# Shaping a helical minibinder for a cytokinin riboside 5'-monophosphate phosphoribohydrolase

A surface that mixes oily and charged side chains poses a double problem: a binder must cover the oily ones closely without burying charges that have no partner. Here a 64-residue minibinder faces such a surface on a cytokinin riboside 5'-monophosphate phosphoribohydrolase from Bacteroidota. All structures and outcomes below are model predictions, not experimental results.

Target sequence: MTVCIFAASSSRIDSKYAEAASELGSLFARSGIDVVFGGGGIGLMGKIADAIISEGGNITGVLPSFMKEEGWGHHGLDEMIITNDMGERKKRMFEMSDAIVALPGGIGTLEELTEAITLKQLSLFRGPIIVLNTLGFYDRFFQFIEHMVESNFMRLEHKGIWEIVNTPEEAINALGKRKNDEDWRKIAKI

Starting binder: SNAELVRALMEEMEEFIEAAMDPGNGNGFTLEELSYILSMFHEQLEALAKDDPEARELAKDFFS

Folding the sequences together gives this model.
């Protein structure tokens, strides 16, 4: 099983976010779950990559050439895929992955998460989408999603596309369930 | 400069998201519309940062 990670590259965040990222990385490695991510060496991206590497797990970075040229890649990776641009980076990350786990992050992470959900609505991504809601980080985003449903801008059935979890252990348990394939097929045919 | 344009664009993105998520606003987007708008901002940021290292540094947290 290969899991794609979306996470912040910022290093100036509450230590509880970093602790959850490190714990999740350790759990991926111990569970034999392969990881693909954006290839960065700082922030939550760096924390989860470091934890996986220290536990002997498998992780692959996907990084556009302009970021590699700036030295932004994680230096400890054995595998790094270099792409021509950000669009190719995202496409490669989706194609390699059986599932997605989104950690807290900024606007770039939100863009990645909303694209993943949209691709699953269109049956272009077929795996589970898990949102790790450390410290309630995504609460306001999901209140906004709830408003879309209440205002008829989004169908209630689409809330089955993702699963919200609060801990790294819950994220691992959610990945083991395999309930995702049936939910998105109903939505895609609508 | 492209760095100044990146800074302005990132401020517009932040204002857009704050306004969109305001529970008192009454306006709404579909999730597909939100994804499209964020994708358009992403493409514009990449174009501005393509050949300008200062602009890239300003936007690097977005490129995660």
């Amino acid at each position: 099983m290969t899991v794609c990670i979306f996470a912040a590259s910022s290093s100036r965040i509450d230590s509880k976010y970093a602790e959850a990222a490190s714990e999740l990385g350790s759990l991926f490695a111990r569970s034999g779950i392969d990881v693909v991510f954006g290839g960065g060496g700082i922030g939550l991206m760096g924390k989860i990559a470091d934890a996986i590497i220290s536990e002997g797990g498998n992780i692959t970075g996907v990084l556009p050439s302009f970021m590699k040229e700036e030295g932004w890649g994680h230096h400890g990776l054995d595998e790094m895929i270099i792409t021509n641009d950000m669009g190719e980076r995202k496409k490669r990350m989706f194609e390699m992955s059986d599932a997605i786990v989104a950690l807290p992050g900024g606007i770039g992470t939100l863009e990645e998460l909303t694209e993943a959900i949209t691709l699953k609505q269109l049956s272009l991504f077929r795996g589970p989408i898990i949102v790790l809601n450390t410290l309630g980080f995504y609460d306001r985003f999901f209140q906004f999603i709830e408003h879309m449903v209440e205002s008829n801008f989004m169908r209630l059935e689409h809330k089955g596309i993702w699963e919200i979890v609060n801990t790294p252990e819950e994220a691992i348990n959610a990945l083991g369930k395999r309930k995702n394939d049936e939910d998105w097929r109903k939505i895609a045919k609508i | 400069s492209n760095a100044e344009l990146v800074r302005a664009l990132m401020e517009e993105m932040e204002e857009f998201i704050e306004a969109a998520m305001d529970p008192g606003n009454g306006n709404g987007f579909t999730l597909e519309e939100l994804s499209y708008i964020l994708s358009m901002f992403h493409e514009q940021l990449e174009a501005l940062a393509k050949d300008d290292p200062e602009a890239r540094e300003l936007a690097k947290d977005f490129f995660s």

Each step places mutations in the parent sequence, the best binder so far, and is compared with it. The starting binder has no reliably modelled position on the target.

## Step 1: R56K and K60R

The predicted binding outcome for R56K with K60R is a gain. The binder now settles into a defined position. In its third helix, K56 forms salt bridges with target E69 and E70, hydrogen-bonds to the backbone of F66, and lies against F66 and W72. Binder R60 rests on target I42 and W72.

Long, basic side chains plausibly suit this mix of rings and acids, but the old residues were also basic, and neither swap is tested alone. Both are carried forward.

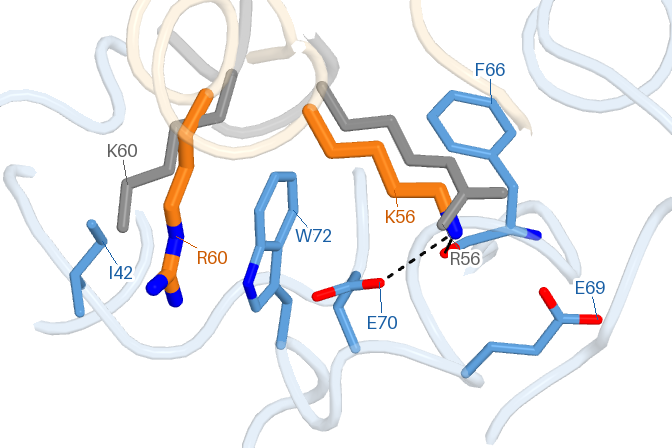
R56K and K60R near target I42, F66, E69, E70 and W72, with old side chains gray, new ones orange and target residues blue. The close-ups each come from a single predicted structure, whose polar contacts are dashed; only those that persist from model to model count as bonds in the text.

## Step 2: E32A

The predicted effect of E32A on binding is strongly unfavorable. Binder E32, in the second helix, only grazes target T118 and Q121, yet with alanine the model cannot place the binder reliably. Such light contacts do not explain the loss. The parent sequence stands.

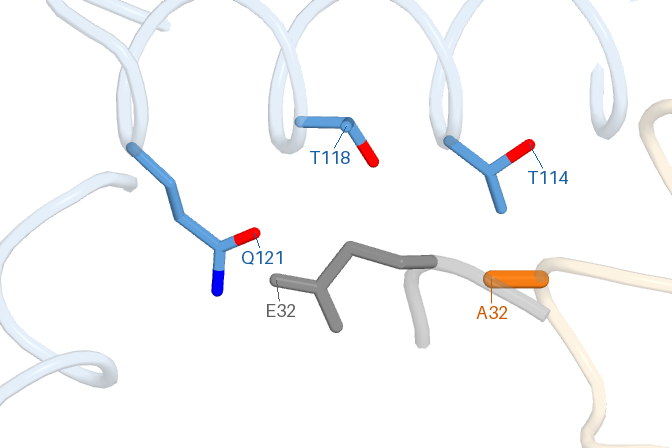
E32A, overlaid on the parent's pose, near target T114, T118 and Q121.

## Step 3: E18K, K50R and F63I

It seems from the model that E18K, K50R and F63I together are unfavorable to binding. The binder's position becomes uncertain, and the set is dropped. E18K puts a positive charge where the first helix had a salt bridge with target R140. F63I removes a ring from against target F66, M67 and M86, while K50R alters a marginal contact with F66. The first two are plausible culprits.

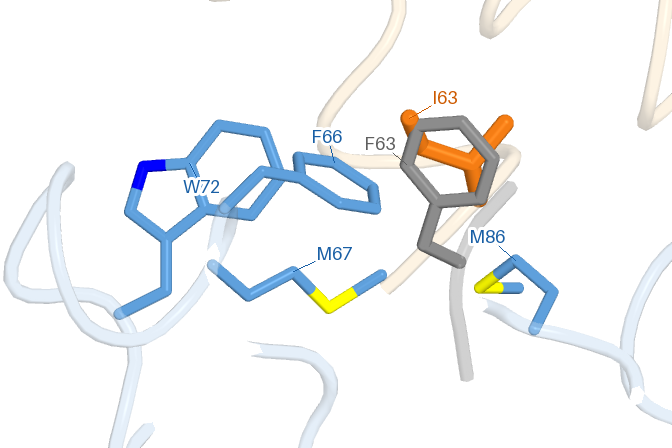
F63I near target F66, M67, W72 and M86.

## Step 4: L31Y, K56R and F63D

For L31Y, K56R and F63D against this target, the prediction is strongly unfavorable. No dependable complex emerges, and the parent sequence stays. Binder L31 sits among target T114, I117, M148 and M154, where tyrosine may be too bulky. F63D brings charge to an oily patch, and K56R replaces the lysine that pairs with target E69 and E70. Any of them could contribute.

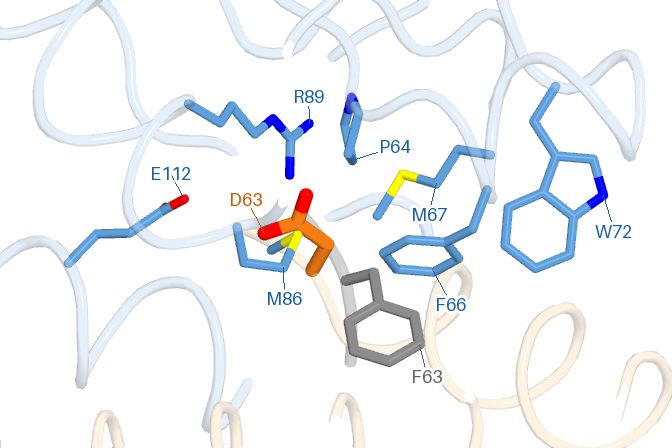
F63D, overlaid on the parent's pose, near target F66, M67, W72 and M86.

## Step 5: I17A, M21E and S35E

Bearing I17A, M21E and S35E, the binder is predicted to bind much less strongly. Its placement becomes unreliable, and the mutations are discarded. I17A shortens the side chain covering target L110. The glutamates replace M21, which meets target R140, F141 and F144, and S35, which meets T114. Losing hydrophobic cover while burying charge is a likely cost.

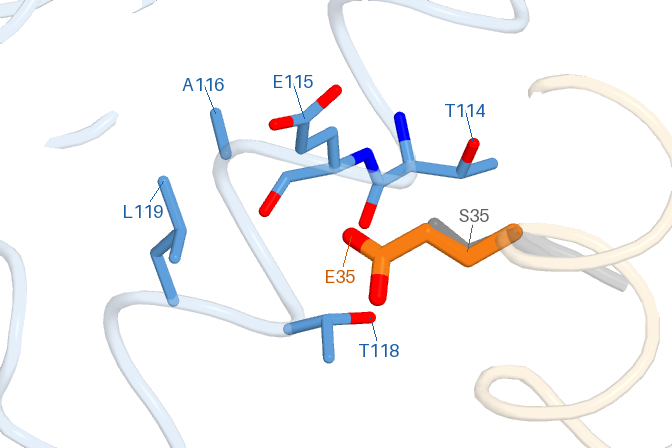
S35E, overlaid on the parent's pose, near target T114, E115 and T118.

## Step 6: E32D and E46Q

With the parent sequence as the comparison, the computed outcome for E32D and E46Q is a loss. Binder E46 lies against target F66, D85 and M86 and hydrogen-bonds to the M86 backbone, whose amide may prefer a charged acceptor. E32D shortens a peripheral side chain. The variant has no dependable pose to distinguish these effects and is set aside.

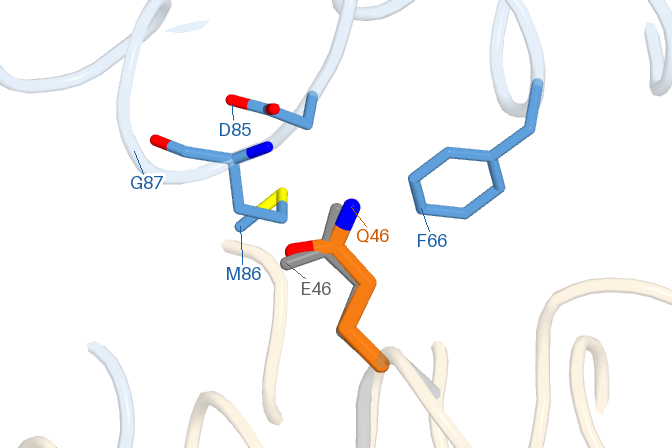
E46Q near target F66, D85 and M86.

## Step 7: T30V, S35A and R60K

The modelled effect of T30V, S35A and R60K on binding is unfavorable. The binder loses its defined position, so the parent sequence remains. Hydroxyls disappear from loop residue T30, beside target F153, and from S35, beside T114. R60K removes a flat guanidinium group that may suit target W72, although this combination cannot establish that.

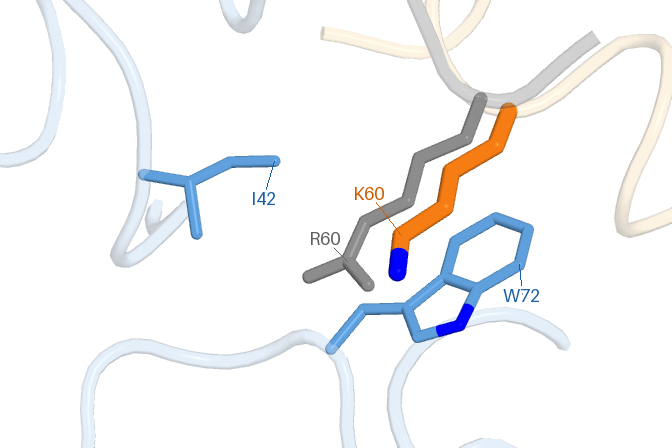
R60K near target I42 and W72.

## Step 8: E57F and S64L

E57F and S64L, placed in the parent sequence, appear strongly unfavorable to predicted binding. Binder E57 only brushes target W72, but the terminal S64 hydrogen-bonds to target E112 and, through its backbone, to R89. Leucine lacks a hydroxyl and may crowd this polar spot. The model finds no reliable placement, and neither mutation is kept.

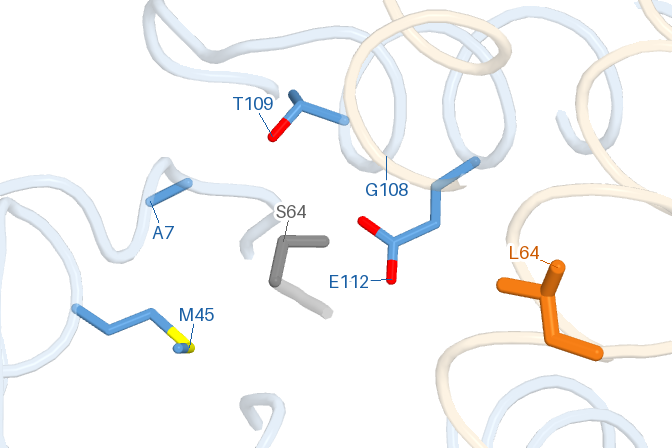
S64L, overlaid on the parent's pose, near target G108, T109 and E112.

## Step 9: S35Y, L38S and E57I

The computed verdict on S35Y, L38S and E57I is strongly unfavorable. A large ring replaces the small serine facing target T114, while serine replaces the leucine covering target L110 and E111. This could create a clash and a gap on the same helix. E57I changes only a glancing contact. The complex becomes uncertain, and the parent sequence holds.

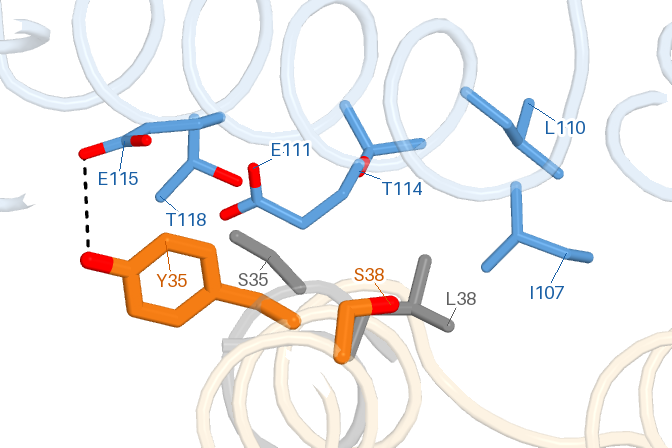
S35Y and L38S near target L110, E111 and T114.

## Step 10: H42F

With H42F, the binder is expected to bind much more strongly. In the second helix, histidine touched target M86 and hydrogen-bonded to E111. Phenylalanine instead lies against I107, G108 and E111. The backbones of binder F62 and F63 gain hydrogen bonds to target G108 and S9, and E32 settles against T118. Binder S39 loses its bond to target E111, and L31 its contact with M154.

A nonpolar ring apparently serves this spot better than a polar one, even at the price of hydrogen bonds to E111. H42F joins the parent sequence.

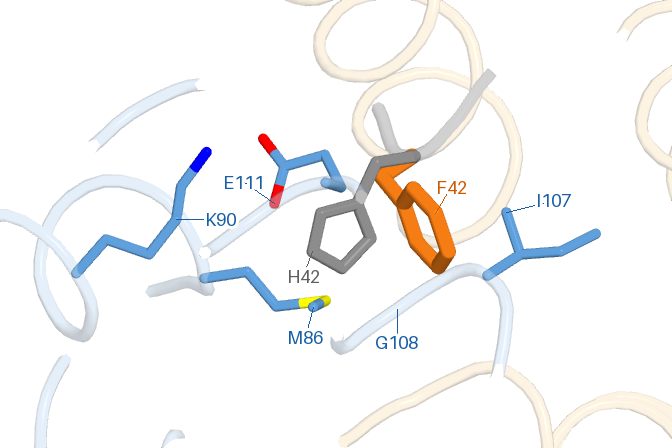
H42F near target M86, I107, G108 and E111.

## Step 11: E32A

The predicted outcome for E32A in this parent sequence is a wash. Glutamate rests against target T118, whereas alanine hardly reaches it. The same mutation was very costly in step 2, so perhaps the interface with F42 can better spare a peripheral contact. It is not adopted at this step.

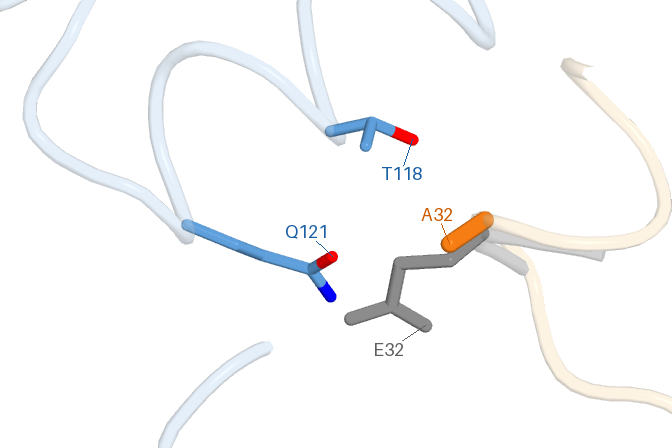
E32A near target T118 and Q121.

## Step 12: L31I, E32A and L58V

The computed effect of L31I, E32A and L58V on binding is favorable. Binder I31 keeps leucine's contacts with target T114, I117 and M148 and adds I145 and M154. Binder L34 gains contact with T114, although F62 loses its backbone bond to G108. A32 only skims target T118, and position 58 has no lasting target contact before or after.

Since E32A alone was neutral in this background, a better fit of isoleucine is a reasonable inference, but L58V could help indirectly. All three are carried forward.

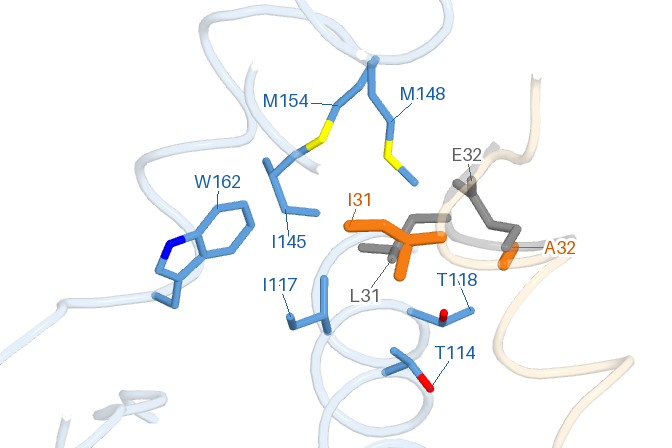
L31I and E32A near target T114, I117, T118, I145, M148 and M154.

## Step 13: G28S, F29T and L38Y

The model suggests that G28S, F29T and L38Y are strongly unfavorable to binding. The binder no longer has a trustworthy position, and the set is dropped. Loop residues G28 and F29 lightly touch target F153, with F29 also near M148, so replacing them may act mainly through loop shape. Tyrosine may be too large for the space L38 fills against target L110 and E111.

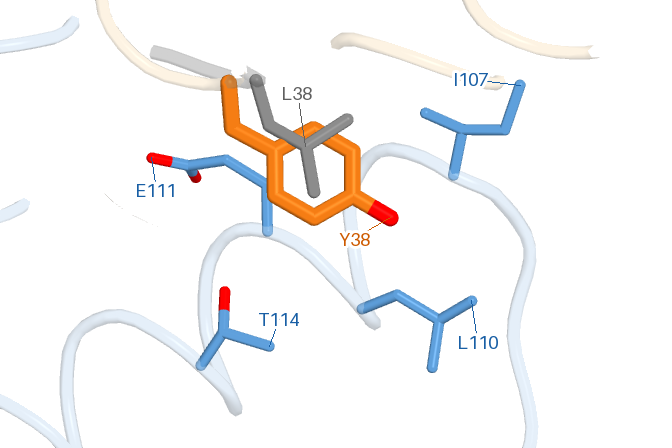
L38Y near target I107, L110, E111 and T114.

## Step 14: F42G, K50V and K56A

For F42G, K50V and K56A, the binding forecast is strongly unfavorable. Glycine removes the ring against target I107 and G108 and may loosen the helix. Alanine cannot make K56's salt bridges with target E69 and E70, and valine shortens the side chain reaching F66. The variant cannot be placed reliably, and the parent sequence stays.

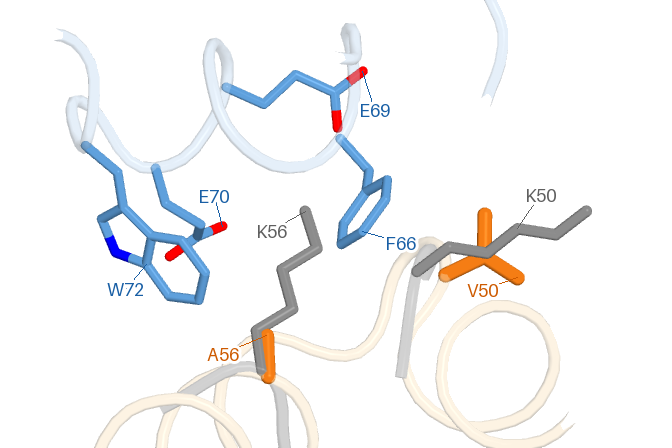
K56A and K50V, overlaid on the parent's pose, near target F66, E69, E70 and W72.

## Step 15: L38F and F62L

Carrying L38F and F62L, the binder is predicted to bind far less strongly. Binder F38 still meets target L110 and E111 and also reaches T114, while L62 keeps phenylalanine's contact with I107. However, binder L34 loses T114 and S64 loses G108. The ring at 38 may displace its neighbors, or leucine may underfill position 62. Neither is kept.

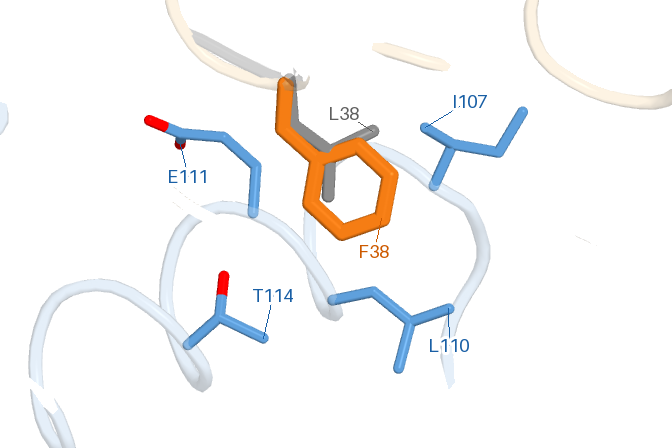
L38F near target I107, L110, E111 and T114.

## Step 16: E18V and F42H

Against the parent sequence, the modelled outcome for E18V and F42H is a large loss. Valine gives up the salt bridge with target R140. Histidine returns to target M86 and its hydrogen bond with E111, leaving I107 and G108. Binder F62 gains contact with G108, but S64 loses it, and F63 loses W72 and its bond to S9. This agrees with step 10, though E18V may share the blame. The pair is discarded.

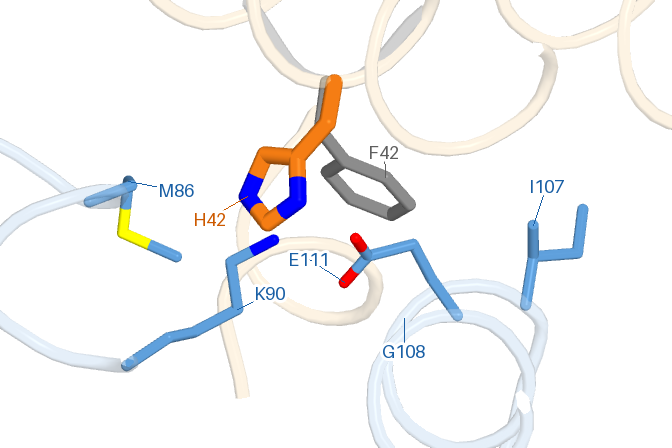
F42H near target M86, I107, G108 and E111.

## Step 17: G28I and I31V

The predicted effect of G28I and I31V on binding is essentially null. Binder I28 makes no lasting contact, where glycine grazed target F153. V31 keeps target T114, I117 and M148 but loses I145 and M154, and binder L34 loses F144. Those outer contacts may be dispensable, which cautions against crediting them for step 12. The parent sequence is retained.

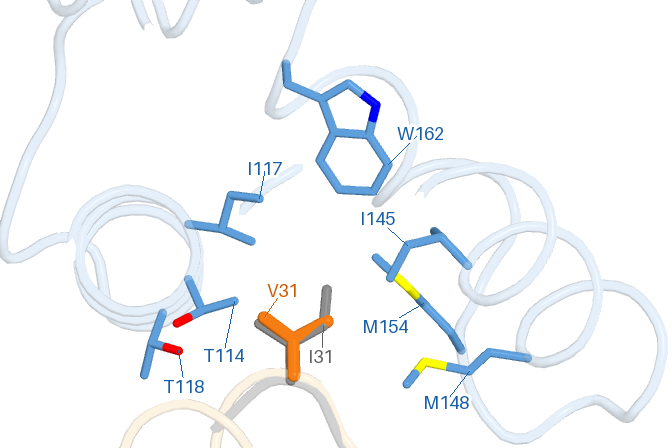
I31V near target T114, I117, I145, M148 and M154.

## The resulting binder

The best design comes from step 12 and carries L31I, E32A, H42F, R56K, L58V and K60R. It has a confidently modelled interface and is predicted to bind far better than the start.

Final binder: SNAELVRALMEEMEEFIEAAMDPGNGNGFTIAELSYILSMFFEQLEALAKDDPEAKEVARDFFS

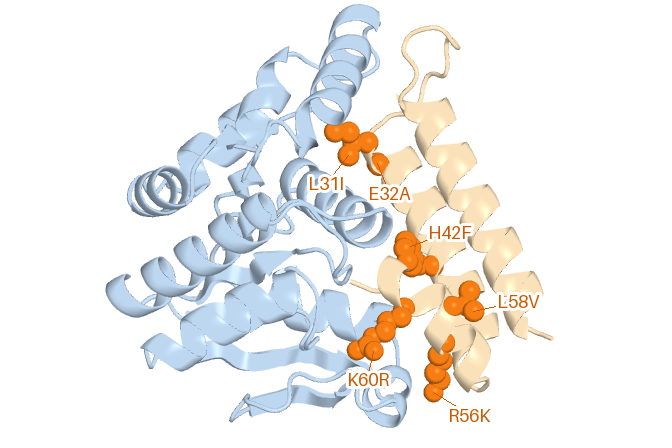
The final complex, with the target pale blue, the binder pale orange and side chains that differ from the start as orange spheres.

## What this target wants

The predictions favor a hydrophobic core. The clearest evidence is for phenylalanine at binder position 42, against target I107 and G108. They also favor a branched aliphatic residue at 31, leucine at 38 and a small serine at 35. Binder I17, M21, L34, F62 and F63 extend the nonpolar cover.

Around this core, the favored design pairs binder K56 with target E69 and E70, E18 with R140, E46 with the M86 backbone, and S64 with E112, while R60 lies against W72.

The predictions discourage aromatic rings at 31, 35 and 38, acids at 21, 35 and 63, histidine or glycine at 42, and removal of those polar partners. Most of these warnings come from combined mutations, so each is tentative on its own.